# Nanobody variants against a Pseudonocardia MerR family regulator

The target was a MerR family DNA-binding transcriptional regulator from Pseudonocardia, possibly a single domain of it.

Target sequence: MSNVSVLITTAELAAELRVSVKTVREWARSGRVTPAAVTPGGQYRFRLDDVLKQLEVRRASQGDHPRPRDED

Starting nanobody (numbered sequentially, like the target): QVQLQESGGGLVQAGGSLRLSCTASGRSISKYVIGWFRQAPGKDREFVAAIISSGISLDNAGSVKGRFTISRDNAKNTVYLQMNSLKPEDTAVYYCAAGEHLDDFLRGEADYWGQGTQVTVSS

Predicted starting complex, target first:
Amino acid sequence: MSNVSVLITTAELAAELRVSVKTVREWARSGRVTPAAVTPGGQYRFRLDDVLKQLEVRRASQGDHPRPRDED
Amino acid sequence: QVQLQESGGGLVQAGGSLRLSCTASGRSISKYVIGWFRQAPGKDREFVAAIISSGISLDNAGSVKGRFTISRDNAKNTVYLQMNSLKPEDTAVYYCAAGEHLDDFLRGEADYWGQGTQVTVSS
């Protein structure tokens, strides 16, 4: 499938999600959100779909299990 | 000022469905992140779902597991939460909330809050 997961920058992801760039960087550094790629210059690239899935598990992983994507 | 009014709560049997509505007055919701939180007796308020101005939506997959769908109708200044496959643990007061930034919602913060609507799911 041609997926909508064009690789986007930290600034583009922040704008898409209405969050600060600082928040996106904190997510990447902490492992809350795993970038889809890192450029040779060390810049993160993301797929919006992947980020949305990872954020959805945030509260569940605090005290739980692997889940929430039941149809993973 | 934005005022939020929830409706659609009630009593429903497990496995059933319910649609909550949140209508805003005072300003257009087209620029806001709008979402739902819930609070069961004796528990902390919990993020349920949010939708941003572009129509991107998120839910708390750990608790709702894709059973709830959030949508918005900017012409009616209204956001909907469709709740399917309801379980007794979904029993709570559901609050509509509005703010400018999604990361505030993920921290449990918002600028405007509704009064809440009770959802009770019987087994």
């Amino acid at each position: 499938m041609s997926n909508v997961s064009v690789l986007i920058t930290t600034a583009e992801l922040a704008a898409e999600l209405r969050v600060s760039v600082k928040t996106v960087r904190e997510w990447a550094r902490s492992g809350r959100v795993t970038p889809a790629a890192v450029t040779p210059g060390g810049q993160y690239r993301f797929r919006l779909d992947d980020v949305l899935k990872q954020l959805e598990v945030r509260r569940a992983s605090q005290g739980d299990h692997p889940r929430p994507r039941d149809e993973d | 000022q934005v005022q939020l009014q929830e409706s659609g709560g009630g009593l429903v049997q497990a496995g059933g469905s319910l649609r909550l509505s949140c209508t805003a007055s005072g300003r257009s919701i087209s620029k806001y992140v709008i979402g739902w939180f819930r609070q069961a007796p004796g528990k902390d308020r919990e993020f349920v779902a949010a939708i941003i101005s572009s129509g991107i939506s998120l839910d708390n997959a750990g608790s709702v597991k894709g059973r709830f769908t959030i949508s918005r109708d900017n012409a009616k200044n209204t956001v909907y939460l469709q709740m399917n496959s309801l379980k007794p643990e979904d029993t709570a007061v559901y609050y509509c909330a509005a703010g400018e930034h999604l990361d505030d919602f993920l921290r449990g913060e918002a600028d405007y809050w509704g009064q809440g609507t009770q959802v009770t799911v019987s087994s």

All structures and binding outcomes were predicted from modeled complexes, and none was measured.

1. In our computational screen, I52V, S54T and L106K together were predicted to weaken binding. In the starting design, I52 in CDR2 rested against target L17 and R18, S54 grazed target E16, and L106 in CDR3 lay on target W27. The variant had no reliable pose. Reduced hydrophobic contact at 52 or 106 may have contributed, but the mutations were not separated.

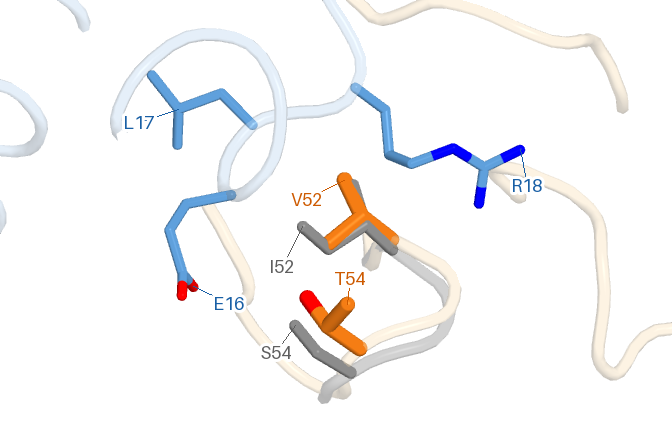
I52V and S54T overlaid on the earlier pose near target E16, L17 and R18, with old side chains gray, new ones orange and target residues blue. Each close-up shows one of several predicted models, with close polar atoms joined by dashes; a bond that most other predictions lack is treated as absent in the text.

2. For binding, I56R in CDR2 was predicted to be detrimental. Isoleucine had packed against target L52, whereas the arginine variant could not be placed with confidence. A long, charged side chain probably suited this leucine poorly.

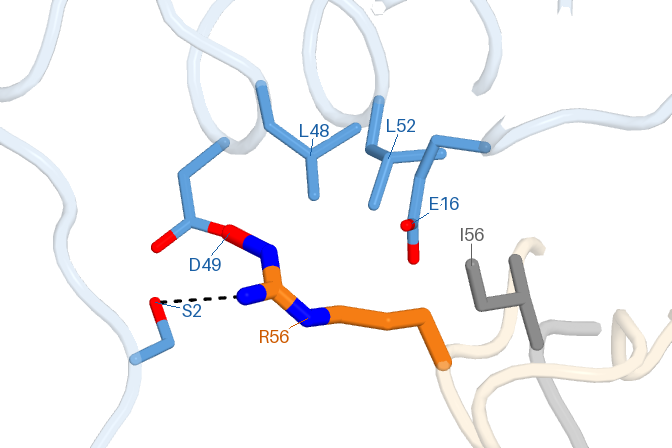
I56R with target E16, L48, D49 and L52.

3. D103Y in CDR3, compared with the working design (still the starting sequence), was predicted to reduce affinity. The aspartate had packed against target V19 and hydrogen-bonded to target T23 and the backbone of target S20. No dependable pose emerged with tyrosine, whose bulky ring presumably could not reproduce these short polar contacts.

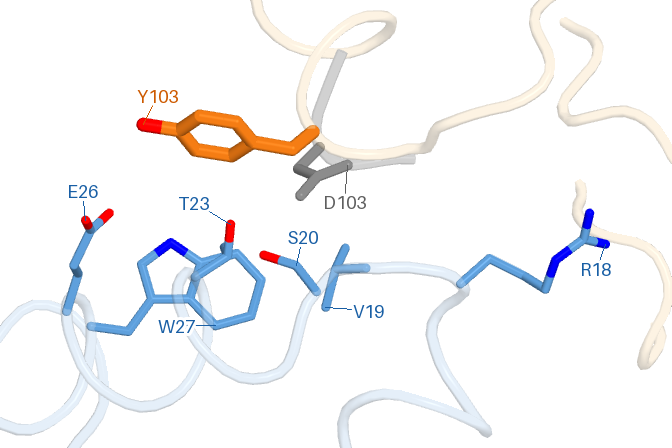
D103Y overlaid on the earlier pose beside target V19, S20 and T23.

4. L58M, D59E and L106R together were predicted to weaken binding. In CDR2, L58 had lightly touched target L52, L55 and E56, and D59 lay near the like charge of target E56. The variant's pose was uncertain. It retained that acidic pairing and again put a charge in place of the leucine on target W27, but no single cause was isolated.

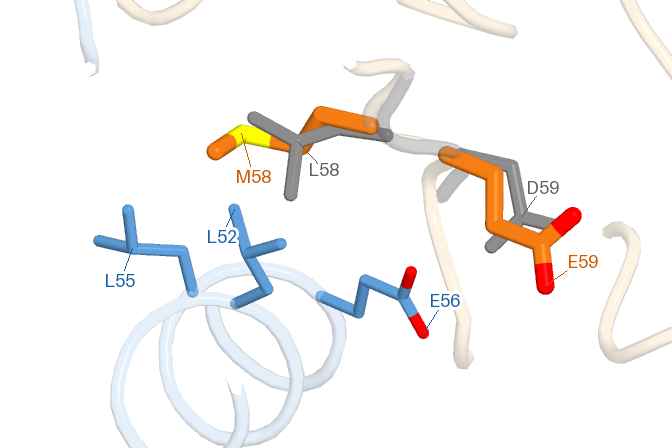
L58M and D59E overlaid on the earlier pose near target L52, L55 and E56.

5. D103L was detrimental to predicted binding, and no reliable complex was obtained. Leucine is close to aspartate in size and could in principle pack on target V19, but its side chain cannot hydrogen-bond to target S20 or T23. This suggested that polarity mattered here.

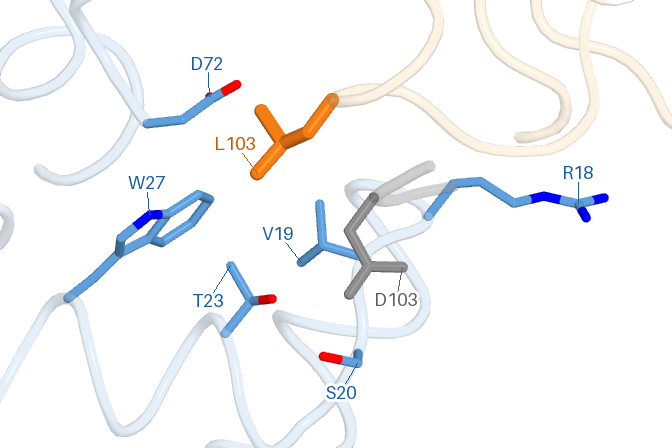
D103L with target V19, S20, T23 and W27.

6. G55R in CDR2, compared with the working design, was predicted to enhance affinity. Neither glycine nor arginine made a persistent target contact, so direct contacts did not explain the gain. The pose shifted, perhaps because replacing a flexible glycine altered the loop. This variant became the working design.

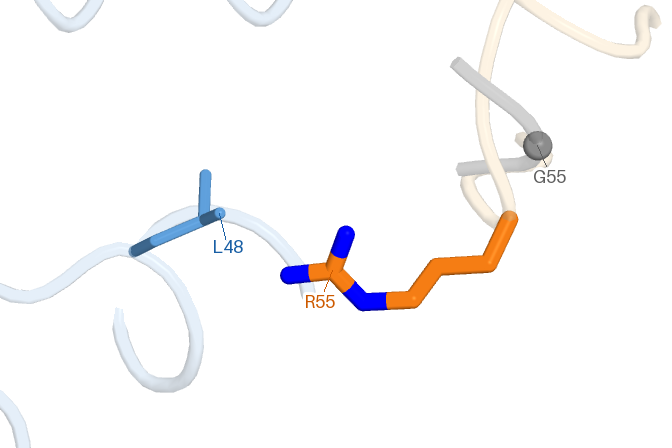
G55R with target L48.

7. In the screen, D103G was predicted to weaken binding greatly. In the new working design, D103 packed on target V19 and hydrogen-bonded to target S20 and T23, including the S20 backbone. The glycine variant lacked a credible pose. Removing the side chain probably sacrificed both packing and hydrogen bonds, and may have loosened CDR3.

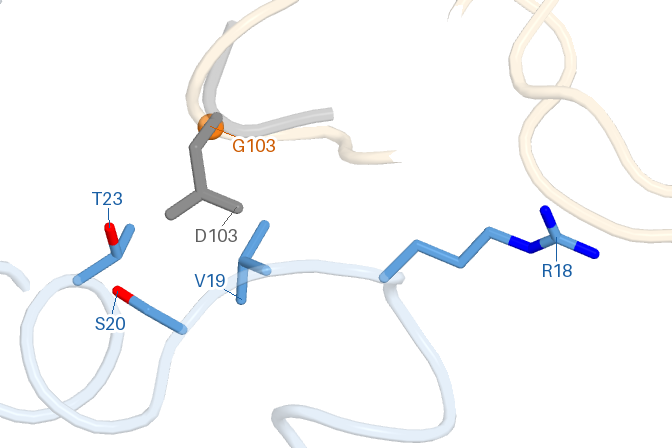
D103G overlaid on the earlier pose beside target V19, S20 and T23.

8. For predicted binding, L102Y in CDR3 was roughly neutral. Although the pose moved, tyrosine, like leucine, packed on target V19 and formed a main-chain hydrogen bond with the backbone of target R18. That bond needs no particular side chain, and there appeared to be room for a ring. The working design kept leucine.

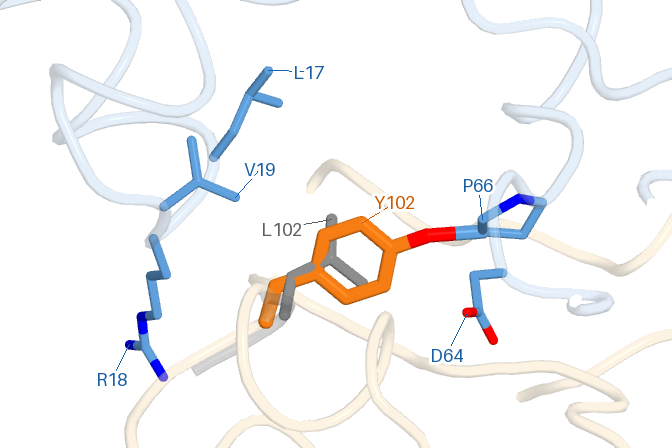
L102Y with target L17, R18 and V19.

9. V33F, I52Q and H101F, compared as a set with the working design, were predicted to reduce affinity. All three original residues met target R18: V33 in CDR1 and I52 packed against it, and H101 in CDR3 brushed it. I52 also contacted target L17. The variant could not be positioned reliably, possibly because two phenyl rings crowded the arginine or because glutamine suited L17 poorly.

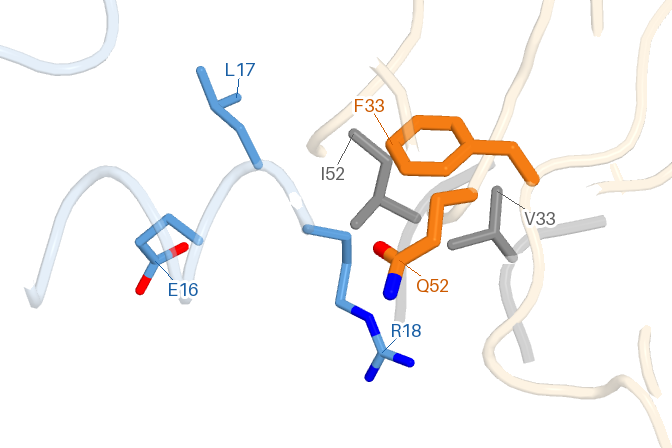
I52Q and V33F with target E16, L17 and R18.

10. S57Y, H101E and L102I together were predicted to weaken binding markedly. S57 in CDR2 and H101 had only skimmed target E56 and R18, respectively, while L102 bonded to the target's R18 backbone and packed on its V19. No convincing pose remained. Branching close to the main chain at 102 might have disturbed that bond, although either other mutation could have been responsible.

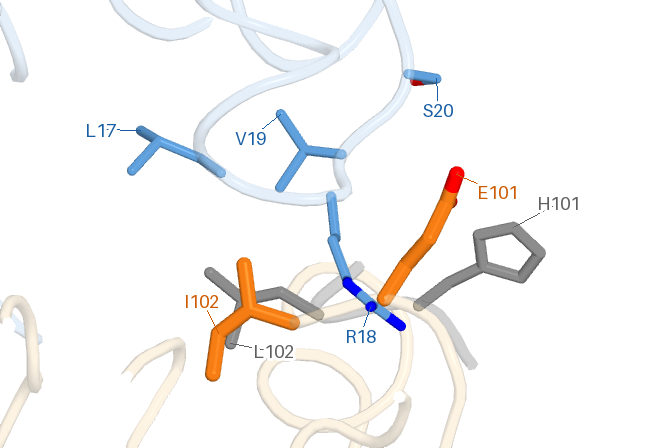
L102I and H101E overlaid on the earlier pose near target R18, V19 and S20.

11. D103Y, now on the G55R background, was again predicted to be detrimental. The pose was once more unresolved, consistent with a need for the aspartate's hydrogen bonds to target S20 and T23.

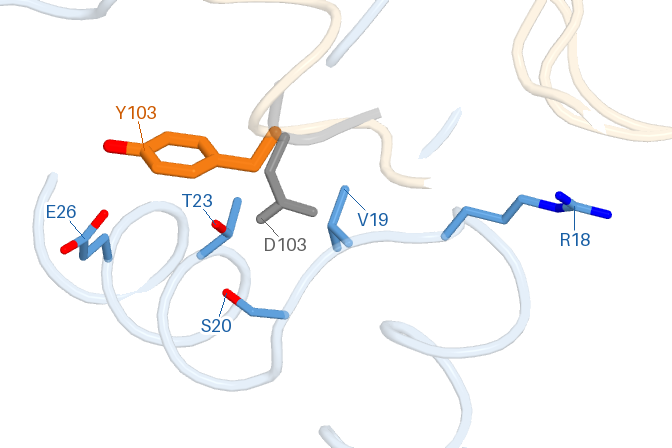
D103Y overlaid on the earlier pose beside target V19, S20, T23 and E26.

12. D59S, compared with the working design, was predicted to enhance affinity. Aspartate had made only marginal contact with target E56, whereas serine, in a shifted pose, hydrogen-bonded to it through the binder's backbone. Removing a negative charge plausibly let CDR2 approach the glutamate. D59S joined G55R in the working design.

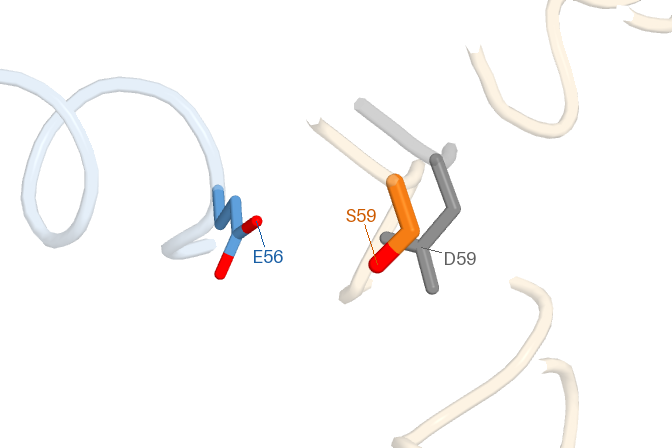
D59S with target E56.

13. The screen predicted that I52L would weaken binding. Leucine still packed against target L17 and R18, although the pose changed. The contacts gave no clear explanation, but the shape of isoleucine may have fitted better than that of its equally hydrophobic isomer.

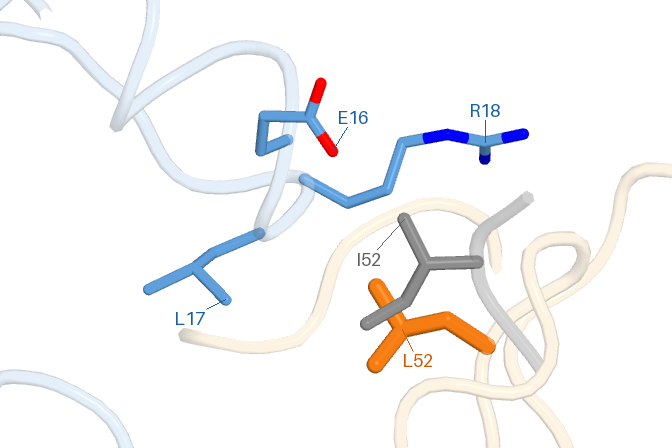
I52L with target E16, L17 and R18.

14. For binding, I52Y was predicted to be strongly detrimental. The packing of isoleucine on target L17 and R18 gave way to an undetermined pose. Together with the leucine result, this suggested a closely fitted site with little room for a ring.

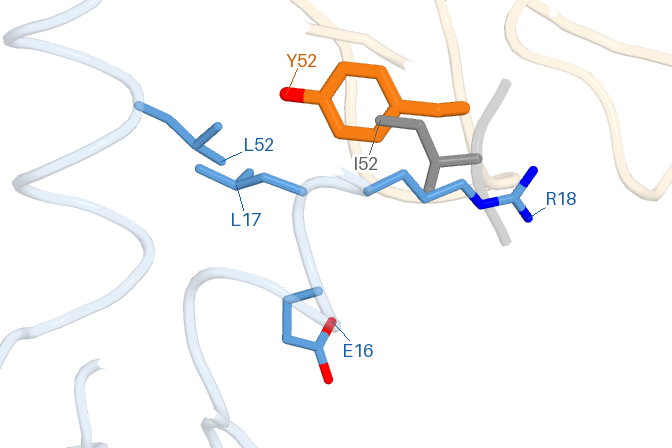
I52Y with target E16, L17, R18 and L52.

15. I56Q, E100D and H101G, compared jointly with the working design, were predicted to enhance affinity. I56 had packed on target L48 and L52, whereas Q56 only grazed target E16, L48 and R59. In CDR3, position 100 went from a faint contact with target R18 to a hydrogen bond through its own backbone, and position 101 still touched R18 lightly.

As the pose shifted, binder S57 gained a main-chain hydrogen bond with the backbone of target A60. Binder L58 moved from target L55 and E56 onto target L52 and V57, and binder I52 stopped packing on target R18. Better pairing of CDR2 with the target's strand may have explained the gain, though no single mutation could be credited. All three entered the working design.

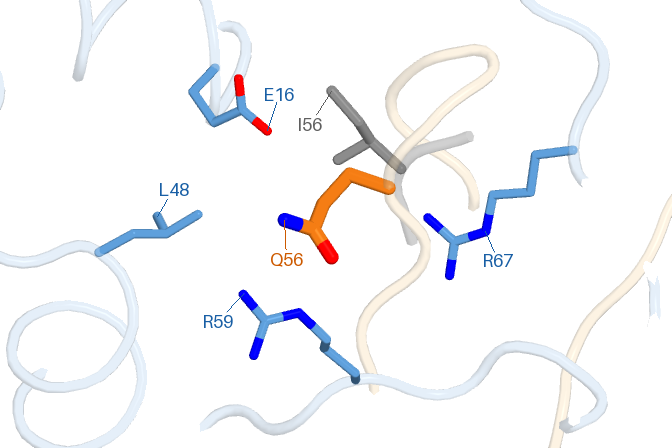
I56Q with target E16, L48, R59 and R67, with the old binder overlaid on the new pose.

16. R55Y was predicted to weaken binding substantially. Arginine had merely brushed target R67, and tyrosine made no lasting contact. However, the pose shifted, and binder S57 and S59 lost their backbone bonds with target A60 and R58. Binder L58 left target V57 for L55 and E56, and binder I52 again packed on target R18. Arginine, which outperformed both glycine and tyrosine, therefore seemed to act indirectly, through the placement of CDR2. It was retained.

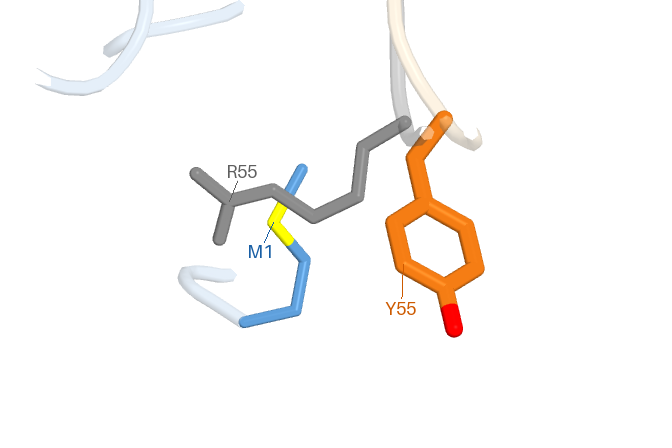
R55Y with target M1, with the old binder overlaid on the new pose.

17. S57Y alone was predicted to be highly detrimental to binding. Serine had packed against target S61 and paired with the backbone of target A60, whereas the tyrosine variant had no trustworthy pose. A large ring probably kept the two main chains apart.

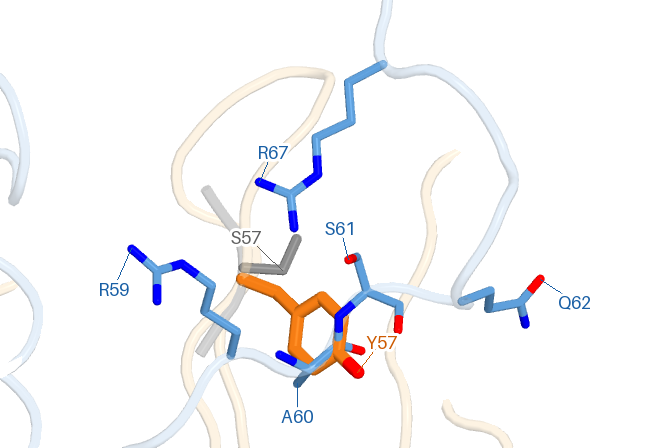
S57Y overlaid on the earlier pose near target R59, A60, S61 and Q62.

The best design was variant 15, carrying G55R, I56Q, D59S, E100D and H101G. It was predicted to bind far better than the starting nanobody, with moderate confidence in the modeled interface.

Final sequence: QVQLQESGGGLVQAGGSLRLSCTASGRSISKYVIGWFRQAPGKDREFVAAIISSRQSLSNAGSVKGRFTISRDNAKNTVYLQMNSLKPEDTAVYYCAAGDGLDDFLRGEADYWGQGTQVTVSS

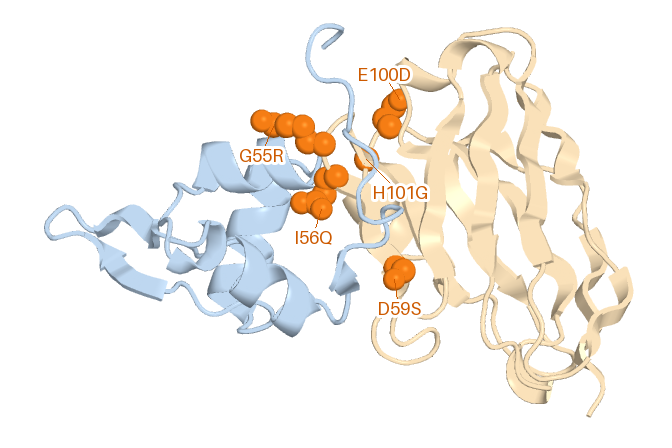
The final complex, with the target pale blue, the binder pale orange and side chains that differ from the start shown as orange spheres.

Overall, the predictions favored a binder that engaged two stretches of the target. At target L17 to T23, they favored aspartate at binder position 103 for hydrogen bonds to S20 and T23, isoleucine at 52 against L17, and leucine or tyrosine at 102 against V19. Target R18 was held by packing from binder V33 and by backbone hydrogen bonds from binder K31, I52, D100 and L102.

At target E56 to Q62, the models favored main-chain pairing, with binder S57 and framework I70 bonded to A60, S59 to R58, and framework A61 to E56. Binder L58 supplied hydrophobic packing on target L52 and V57, while framework T69 and S71 contacted target Q62. Small, uncharged serines suited binder positions 57 and 59, and arginine was preferred at 55. The predictions argued against replacing D103 or I52, placing tyrosine at 55 or 57, and keeping an acidic residue at 59 beside target E56. Charged residues at binder position 106 were also suspect, although they were tested only in combinations.